Mutations in a minibinder against Steinernema cysteine-rich protein 1

The target is cysteine-rich protein 1 from Steinernema, possibly a single domain of it, with the sequence: MPDCARCKQKVYYAERVLKLGKDWHRHCLRCTNDYCNDDLTSGNLAEHKGQPYCTRCHRAMFGPKPYSRSQSTDEVIRPQAATTN

The starting minibinder has the sequence: GPDFRRFMEEAKGLSKSELRRKYQEAMAALKHPEKLSDDEIARAIVIAYYQVMGYADSPEEAFEDLFHMFKNSPRLLRIVRELRDFVRANN

All structures and binding effects described here are computed predictions, not measurements.

Step 1 makes Y55H in helix 3 of the starting binder, where Y55 rests against target F62, G63 and P64. The predicted change in binding is negligible, and the starting design remains the current lead. H55 loses F62 but stays against G63 and P64 and hydrogen-bonds to the G63 backbone, which may offset the smaller ring.

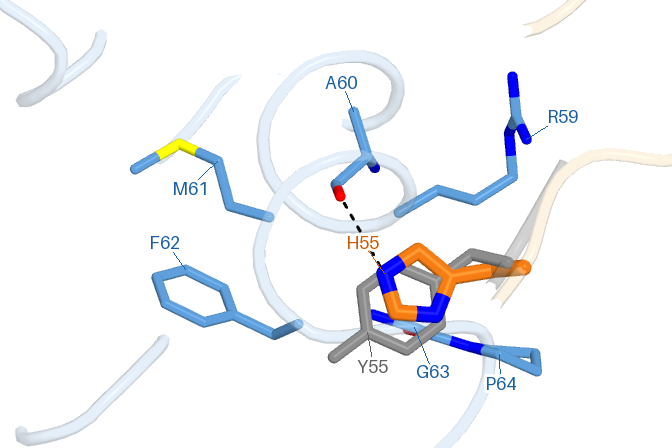
Y55H near target R59 to P64, with the old binder overlaid on the new pose, the old side chain gray, the new one orange and target residues blue. The close-ups each come from a single predicted structure, whose polar contacts are dashed; some don't hold up in repeat predictions, and the text doesn't count them.

Step 2 alters the binder by H68V in helix 4, where H68 lies against target C36, C54 and R56. The modelled grip loosens, and the mutation is dropped. The binder shifts, V68 meets target R56, C57 and A60, and binder E61 loses its salt bridge to target R59. Valine is probably too short to reach C36 and C54.

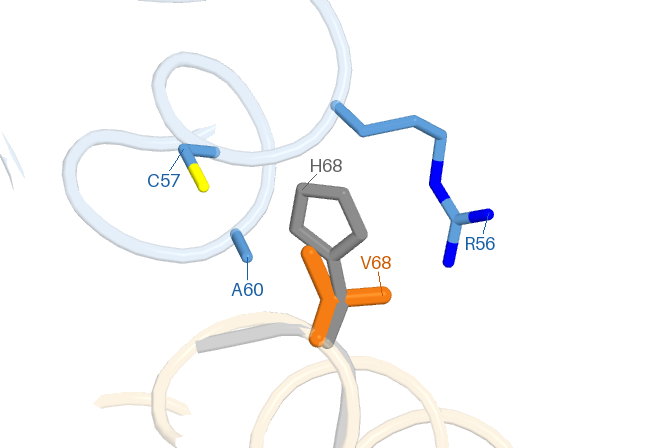
H68V with target R56, C57 and A60, the old binder overlaid on the new pose.

Step 3 introduces D65L in helix 4, replacing an aspartate that forms salt bridges with target R56 and R59 and touches A60. The target is expected to find this variant a tighter partner, and it becomes the current lead. L65 packs against R59 and A60, while binder Y23 and Y55 gain hydrogen bonds to the target backbone at M61 and A60, respectively. Nonpolar contact with alanine and the arginine stem apparently outweighs the salt bridges, perhaps because a partly buried charge is costly to strip of water.

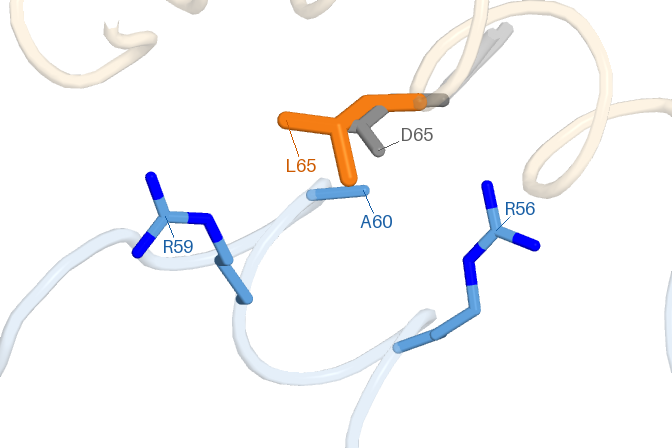
D65L with target R56, R59 and A60.

Step 4 makes L65Q, replacing the leucine that lies against target R59 and A60. Predicted binding falls sharply, so L65 stays. Q65 touches A60 but no longer R59. Its long, flexible, polar side chain finds no hydrogen-bond partner on the target, which may leave the lost packing uncompensated.

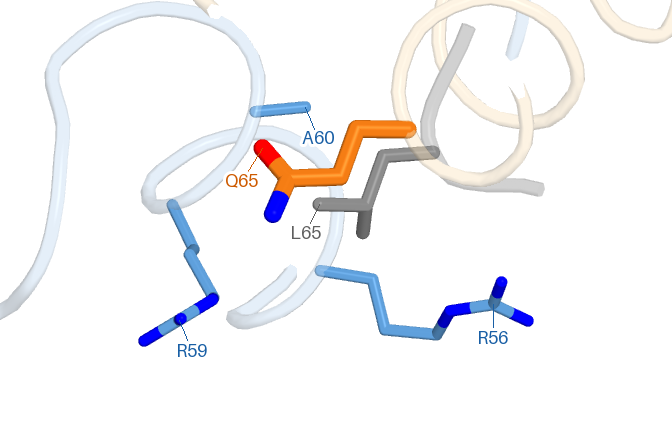
L65Q with target R56, R59 and A60.

Step 5 combines M69P in helix 4 with K71S in the following loop. M69 makes a backbone hydrogen bond to target N33 and contacts A60 and M61, while K71 touches target C36 and forms a salt bridge with D38. The computed grip is much looser, and both mutations are discarded. The variant cannot be placed on the target with confidence. Proline may distort the helix and serine cannot form the salt bridge, but their effects cannot be separated.

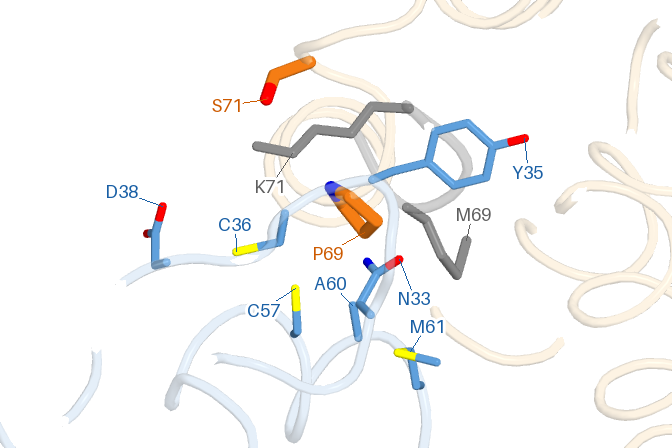
M69P and K71S with target N33, Y35, C36, D38, C57, A60 and M61.

Step 6 makes Y23F in helix 2, where Y23 contacts target M61 and hydrogen-bonds to its backbone. The result is predicted to be a tighter partner and becomes the current lead, carrying D65L with it. F23 remains against M61 without the hydrogen bond, and binder V52 regains a contact with target A60 as binder M69 loses its own. The ring seems to be what matters, and removing the hydroxyl may let it settle more comfortably beside the nonpolar methionine.

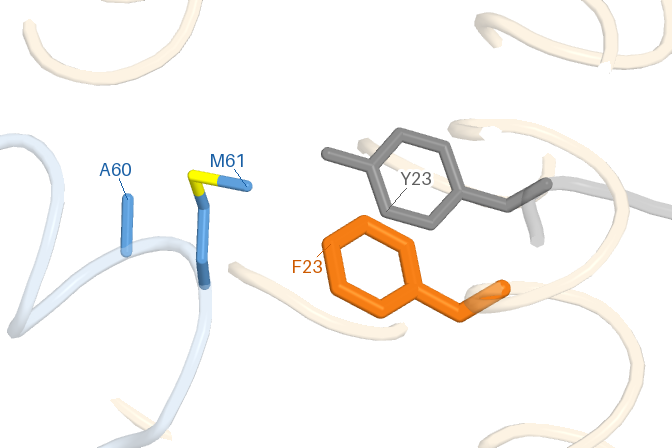
Y23F with target A60 and M61.

Step 7 introduces H68F at the histidine lying against target C36, C54 and R56. Modelled binding decreases greatly, and the current lead is unchanged. F68 keeps those contacts and adds C57, but the backbone hydrogen bond between binder E64 and target R56 disappears. With the neighboring residues as they stand, the larger ring may push helix 4 out of position.

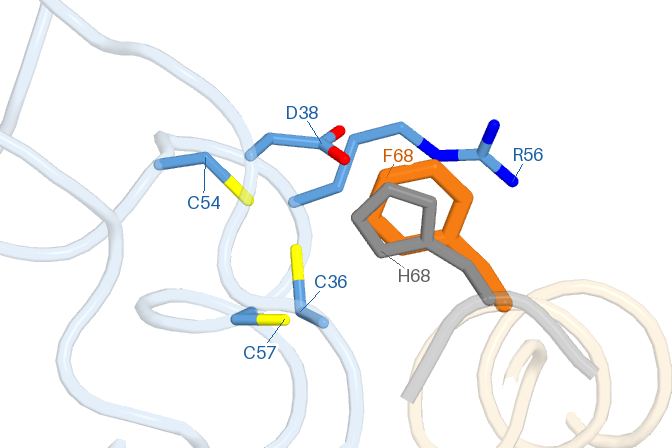
H68F with target C36, D38, C54, R56 and C57.

Step 8 alters the same histidine, still beside target C36, C54 and R56, by H68Y. The predicted grip is greatly loosened, so H68 stays. Y68 hydrogen-bonds to target D38 and lies against C54, R56 and C57, but leaves C36. The backbone hydrogen bond from binder E64 to target R56 is again lost, suggesting that a larger ring fits poorly in this setting.

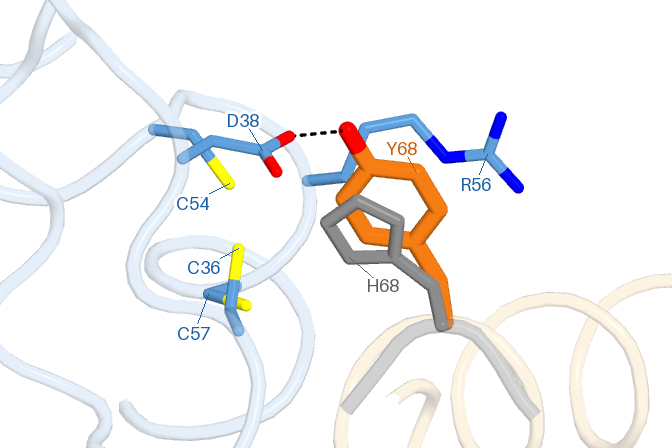
H68Y with target C36, D38, C54, R56 and C57.

Step 9 makes L76W in helix 5, where L76 sits against target Y35. The target is expected to find the variant a far looser partner, and it is set aside. W76 still touches Y35, but binder N72 no longer packs against that residue. The bulky indole probably crowds the binder residues gathered around the tyrosine.

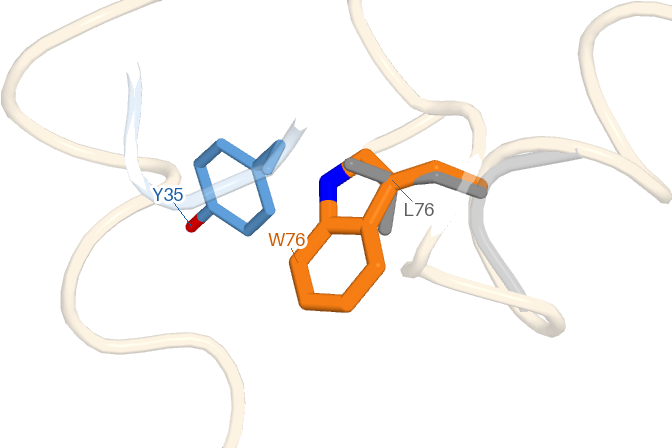
L76W with target Y35, the old binder overlaid on the new pose.

Step 10 introduces E64S in helix 4, where E64 in the current lead engages target R56 through a backbone hydrogen bond. Computed binding shows essentially no change, and E64 is retained. S64 preserves that bond and also hydrogen-bonds to R56 through its side chain. The negative charge appears dispensable when a small polar residue takes its place.

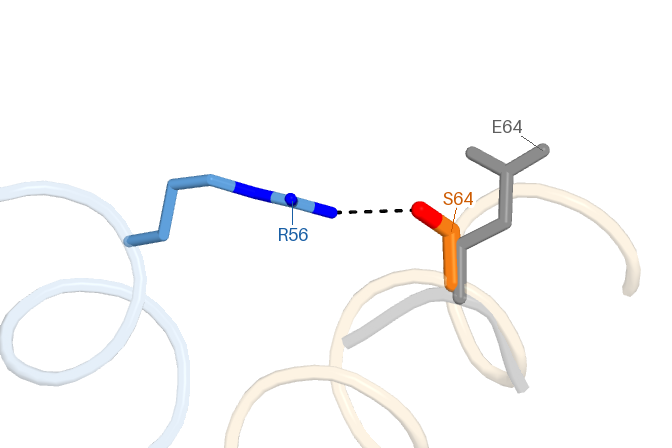
E64S with target R56.

Step 11 pairs L65N with H68F. In the current lead, L65 contacts target A60, and H68 contacts target C36, C54 and R56. The modelled grip tightens, and the double mutant becomes the current lead, with F23 retained. N65 stays against A60, and F68 adds C57 to the histidine's contacts. The pose shifts: binder Q51 hydrogen-bonds to the backbone of target M61, and binder Y55 moves from target R59 and A60 onto M61.

H68F alone was strongly unfavorable in the same background, so its predicted effect depends on position 65. The compact asparagine may allow a pose that accommodates the ring. L65N is not tested alone, so the gain can be assigned only to the pair.

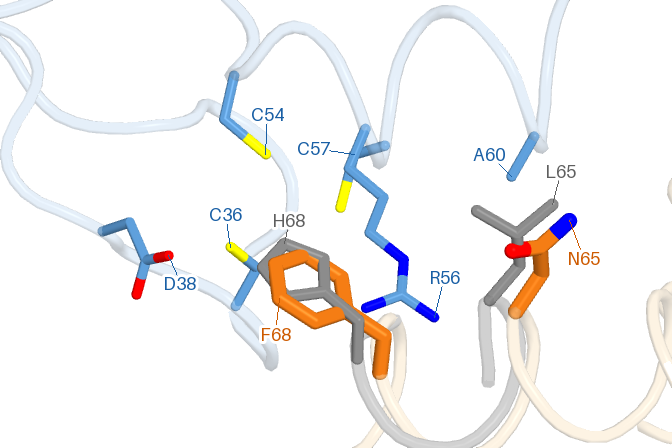
L65N and H68F with target C36, D38, C54, R56, C57 and A60.

Step 12 makes L77K in helix 5, at a leucine with no consistent target contact. The variant is predicted to be an essentially unchanged partner and is not carried forward. K77 also stays clear of the target, which probably explains why the added charge matters little.

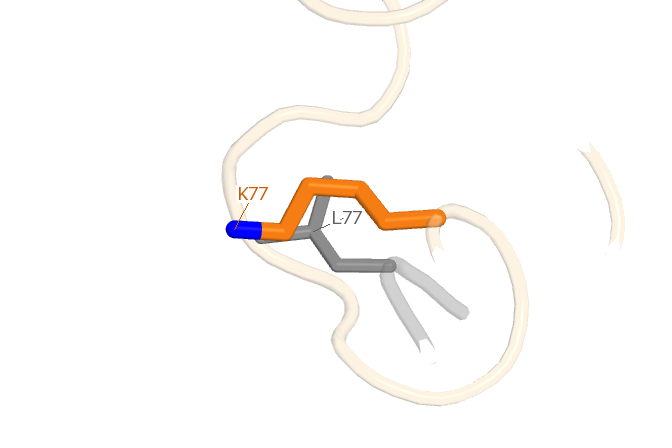
L77K, with no target residue near enough to draw.

Step 13 introduces E64I at a glutamate that now only grazes target R56. Predicted binding drops steeply, and E64 stays. I64 is just as marginally in contact with R56, so the contacts do not explain the loss. Given the earlier tolerance of serine, a branched nonpolar side chain may simply suit this site less well than a polar one.

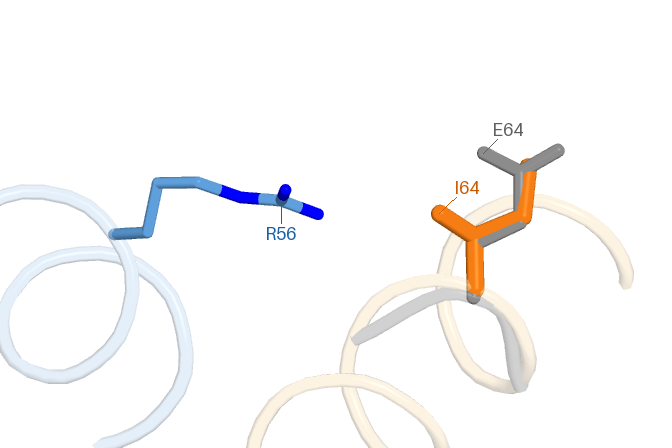
E64I with target R56.

Step 14 alters the binder by Q24R in helix 2 and P74E in helix 5. Q24 only brushes target K49, and P74 has no lasting target contact. The computed grip stays about as it was, and neither mutation is kept. R24 brings a positive charge near the like charge of K49, while E74 remains off the interface. Any repulsion may be weak at this edge, or offset by the second mutation.

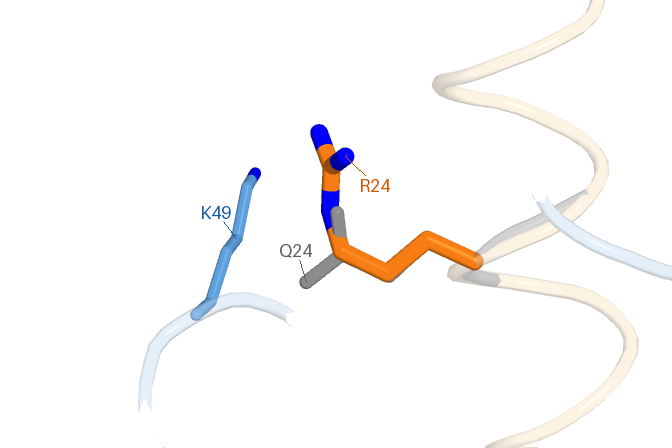
Q24R with target K49, the old binder overlaid on the new pose.

Step 15 makes F7Y in helix 1, where F7 does not reliably reach the target. The target is expected to hold the variant about equally well, and the current lead stands. Y7 is likewise away from the interface, so its hydroxyl presumably has little bearing on the complex.

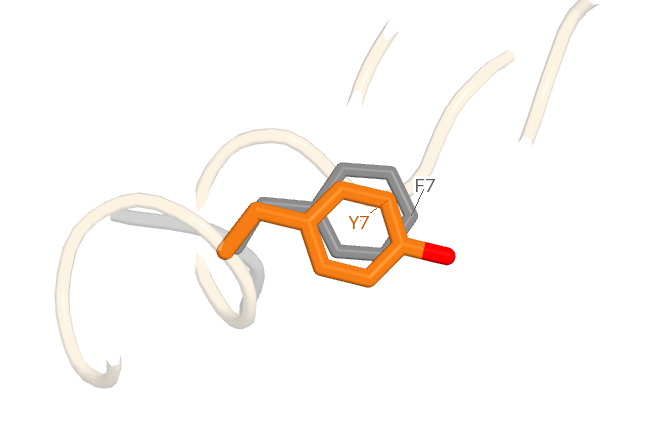
F7Y, the old binder overlaid on the new pose, with no target residue near enough to draw.

Step 16 introduces L83M in helix 5, at a leucine lacking any regular contact with the target. Modelled binding is about the same, and L83 is kept. M83 forms no stable contact either, and this conservative nonpolar exchange probably leaves the fold undisturbed.

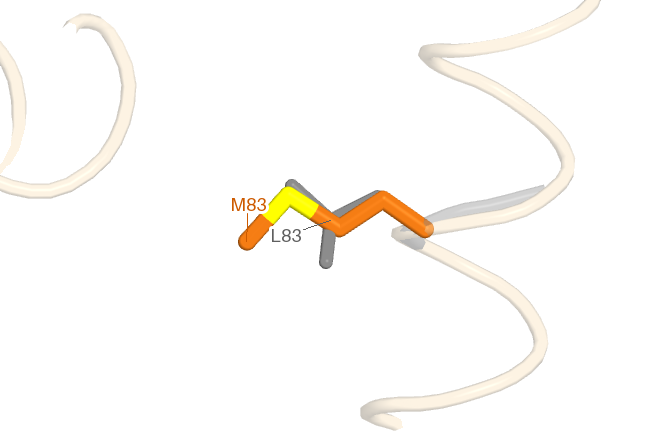
L83M, with no target residue near enough to draw.

Step 17 makes N72K in the loop after helix 4. N72 rests against target Y35 and shares a backbone-to-backbone hydrogen bond with it, while its side chain hydrogen-bonds to the backbone of Y35 and C36. The predicted grip is little changed, so N72 remains. K72 keeps the backbone pairing and lies along target Y35, C36 and N37. The added packing may make up for the lost side-chain bonds.

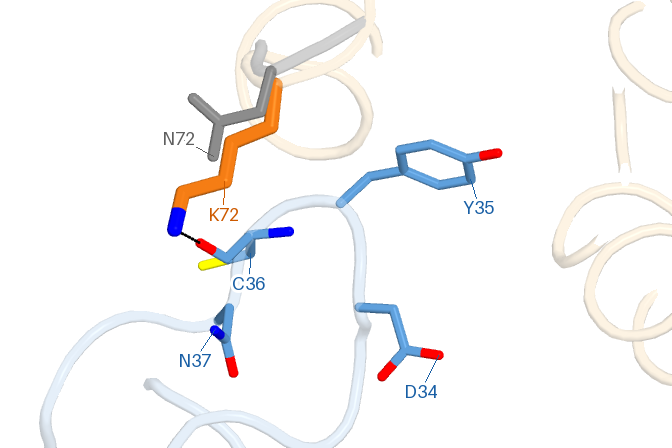
N72K with target D34, Y35, C36 and N37, the old binder overlaid on the new pose.

Step 18 introduces F70E in helix 4, where F70 packs against target Y35. The variant is predicted to be a much looser partner and is rejected. No reliable bound arrangement emerges for it. Replacing an aromatic ring with a carboxylate probably removes nonpolar support for Y35 and may also disturb the binder's own packing.

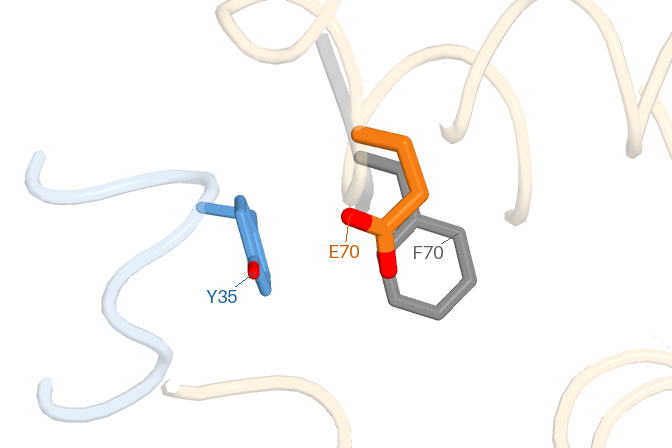
F70E with target Y35, the variant overlaid on the earlier design's pose.

The best design overall comes from step 11 and differs from the start by Y23F, D65N and H68F. It is predicted to bind far better than the starting design, with a confidently modelled interface. Its sequence is: GPDFRRFMEEAKGLSKSELRRKFQEAMAALKHPEKLSDDEIARAIVIAYYQVMGYADSPEEAFENLFFMFKNSPRLLRIVRELRDFVRANN

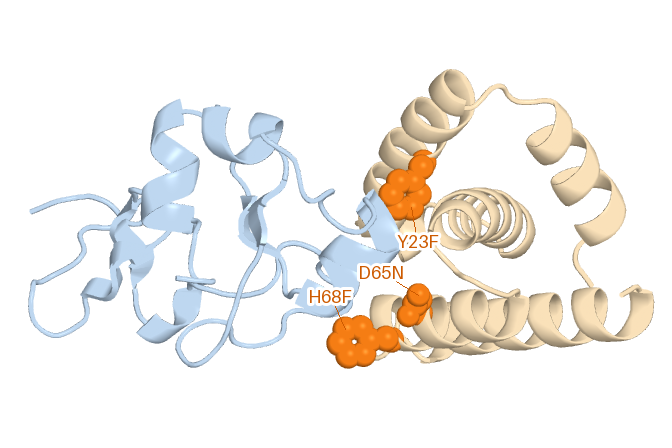
The final complex, with the target pale blue, the binder pale orange and the side chains that differ from the start as orange spheres.

The predictions favor a binder that surrounds target Y35, with an aromatic ring at binder position 70, a medium-sized nonpolar residue at 76 and backbone hydrogen bonds from 30 and 72. Either asparagine or lysine serves at 72. Around target M61, they favor phenylalanine at binder position 23, accompanied by Q51 bonding to the target backbone and a ring at 55, where histidine matched tyrosine in the starting design. Binder M69 and K71 are best preserved, linking to target N33, M61, C36 and D38, although they were only changed together.

Binder positions 65 and 68, facing target A60 and the patch of C36, C54, R56 and C57, are best chosen jointly. Leucine at 65 suits histidine at 68, while asparagine at 65 with phenylalanine at 68 is favored most, and neither arrangement needs the original salt bridges from 65. The predictions argue against glutamine at 65, valine at 68, phenylalanine or tyrosine at 68 alongside L65, isoleucine at 64, glutamate at 70, tryptophan at 76, and P69 combined with S71. The mutations tried at the peripheral or distant binder positions 7, 24, 74, 77 and 83 offer no predicted gain.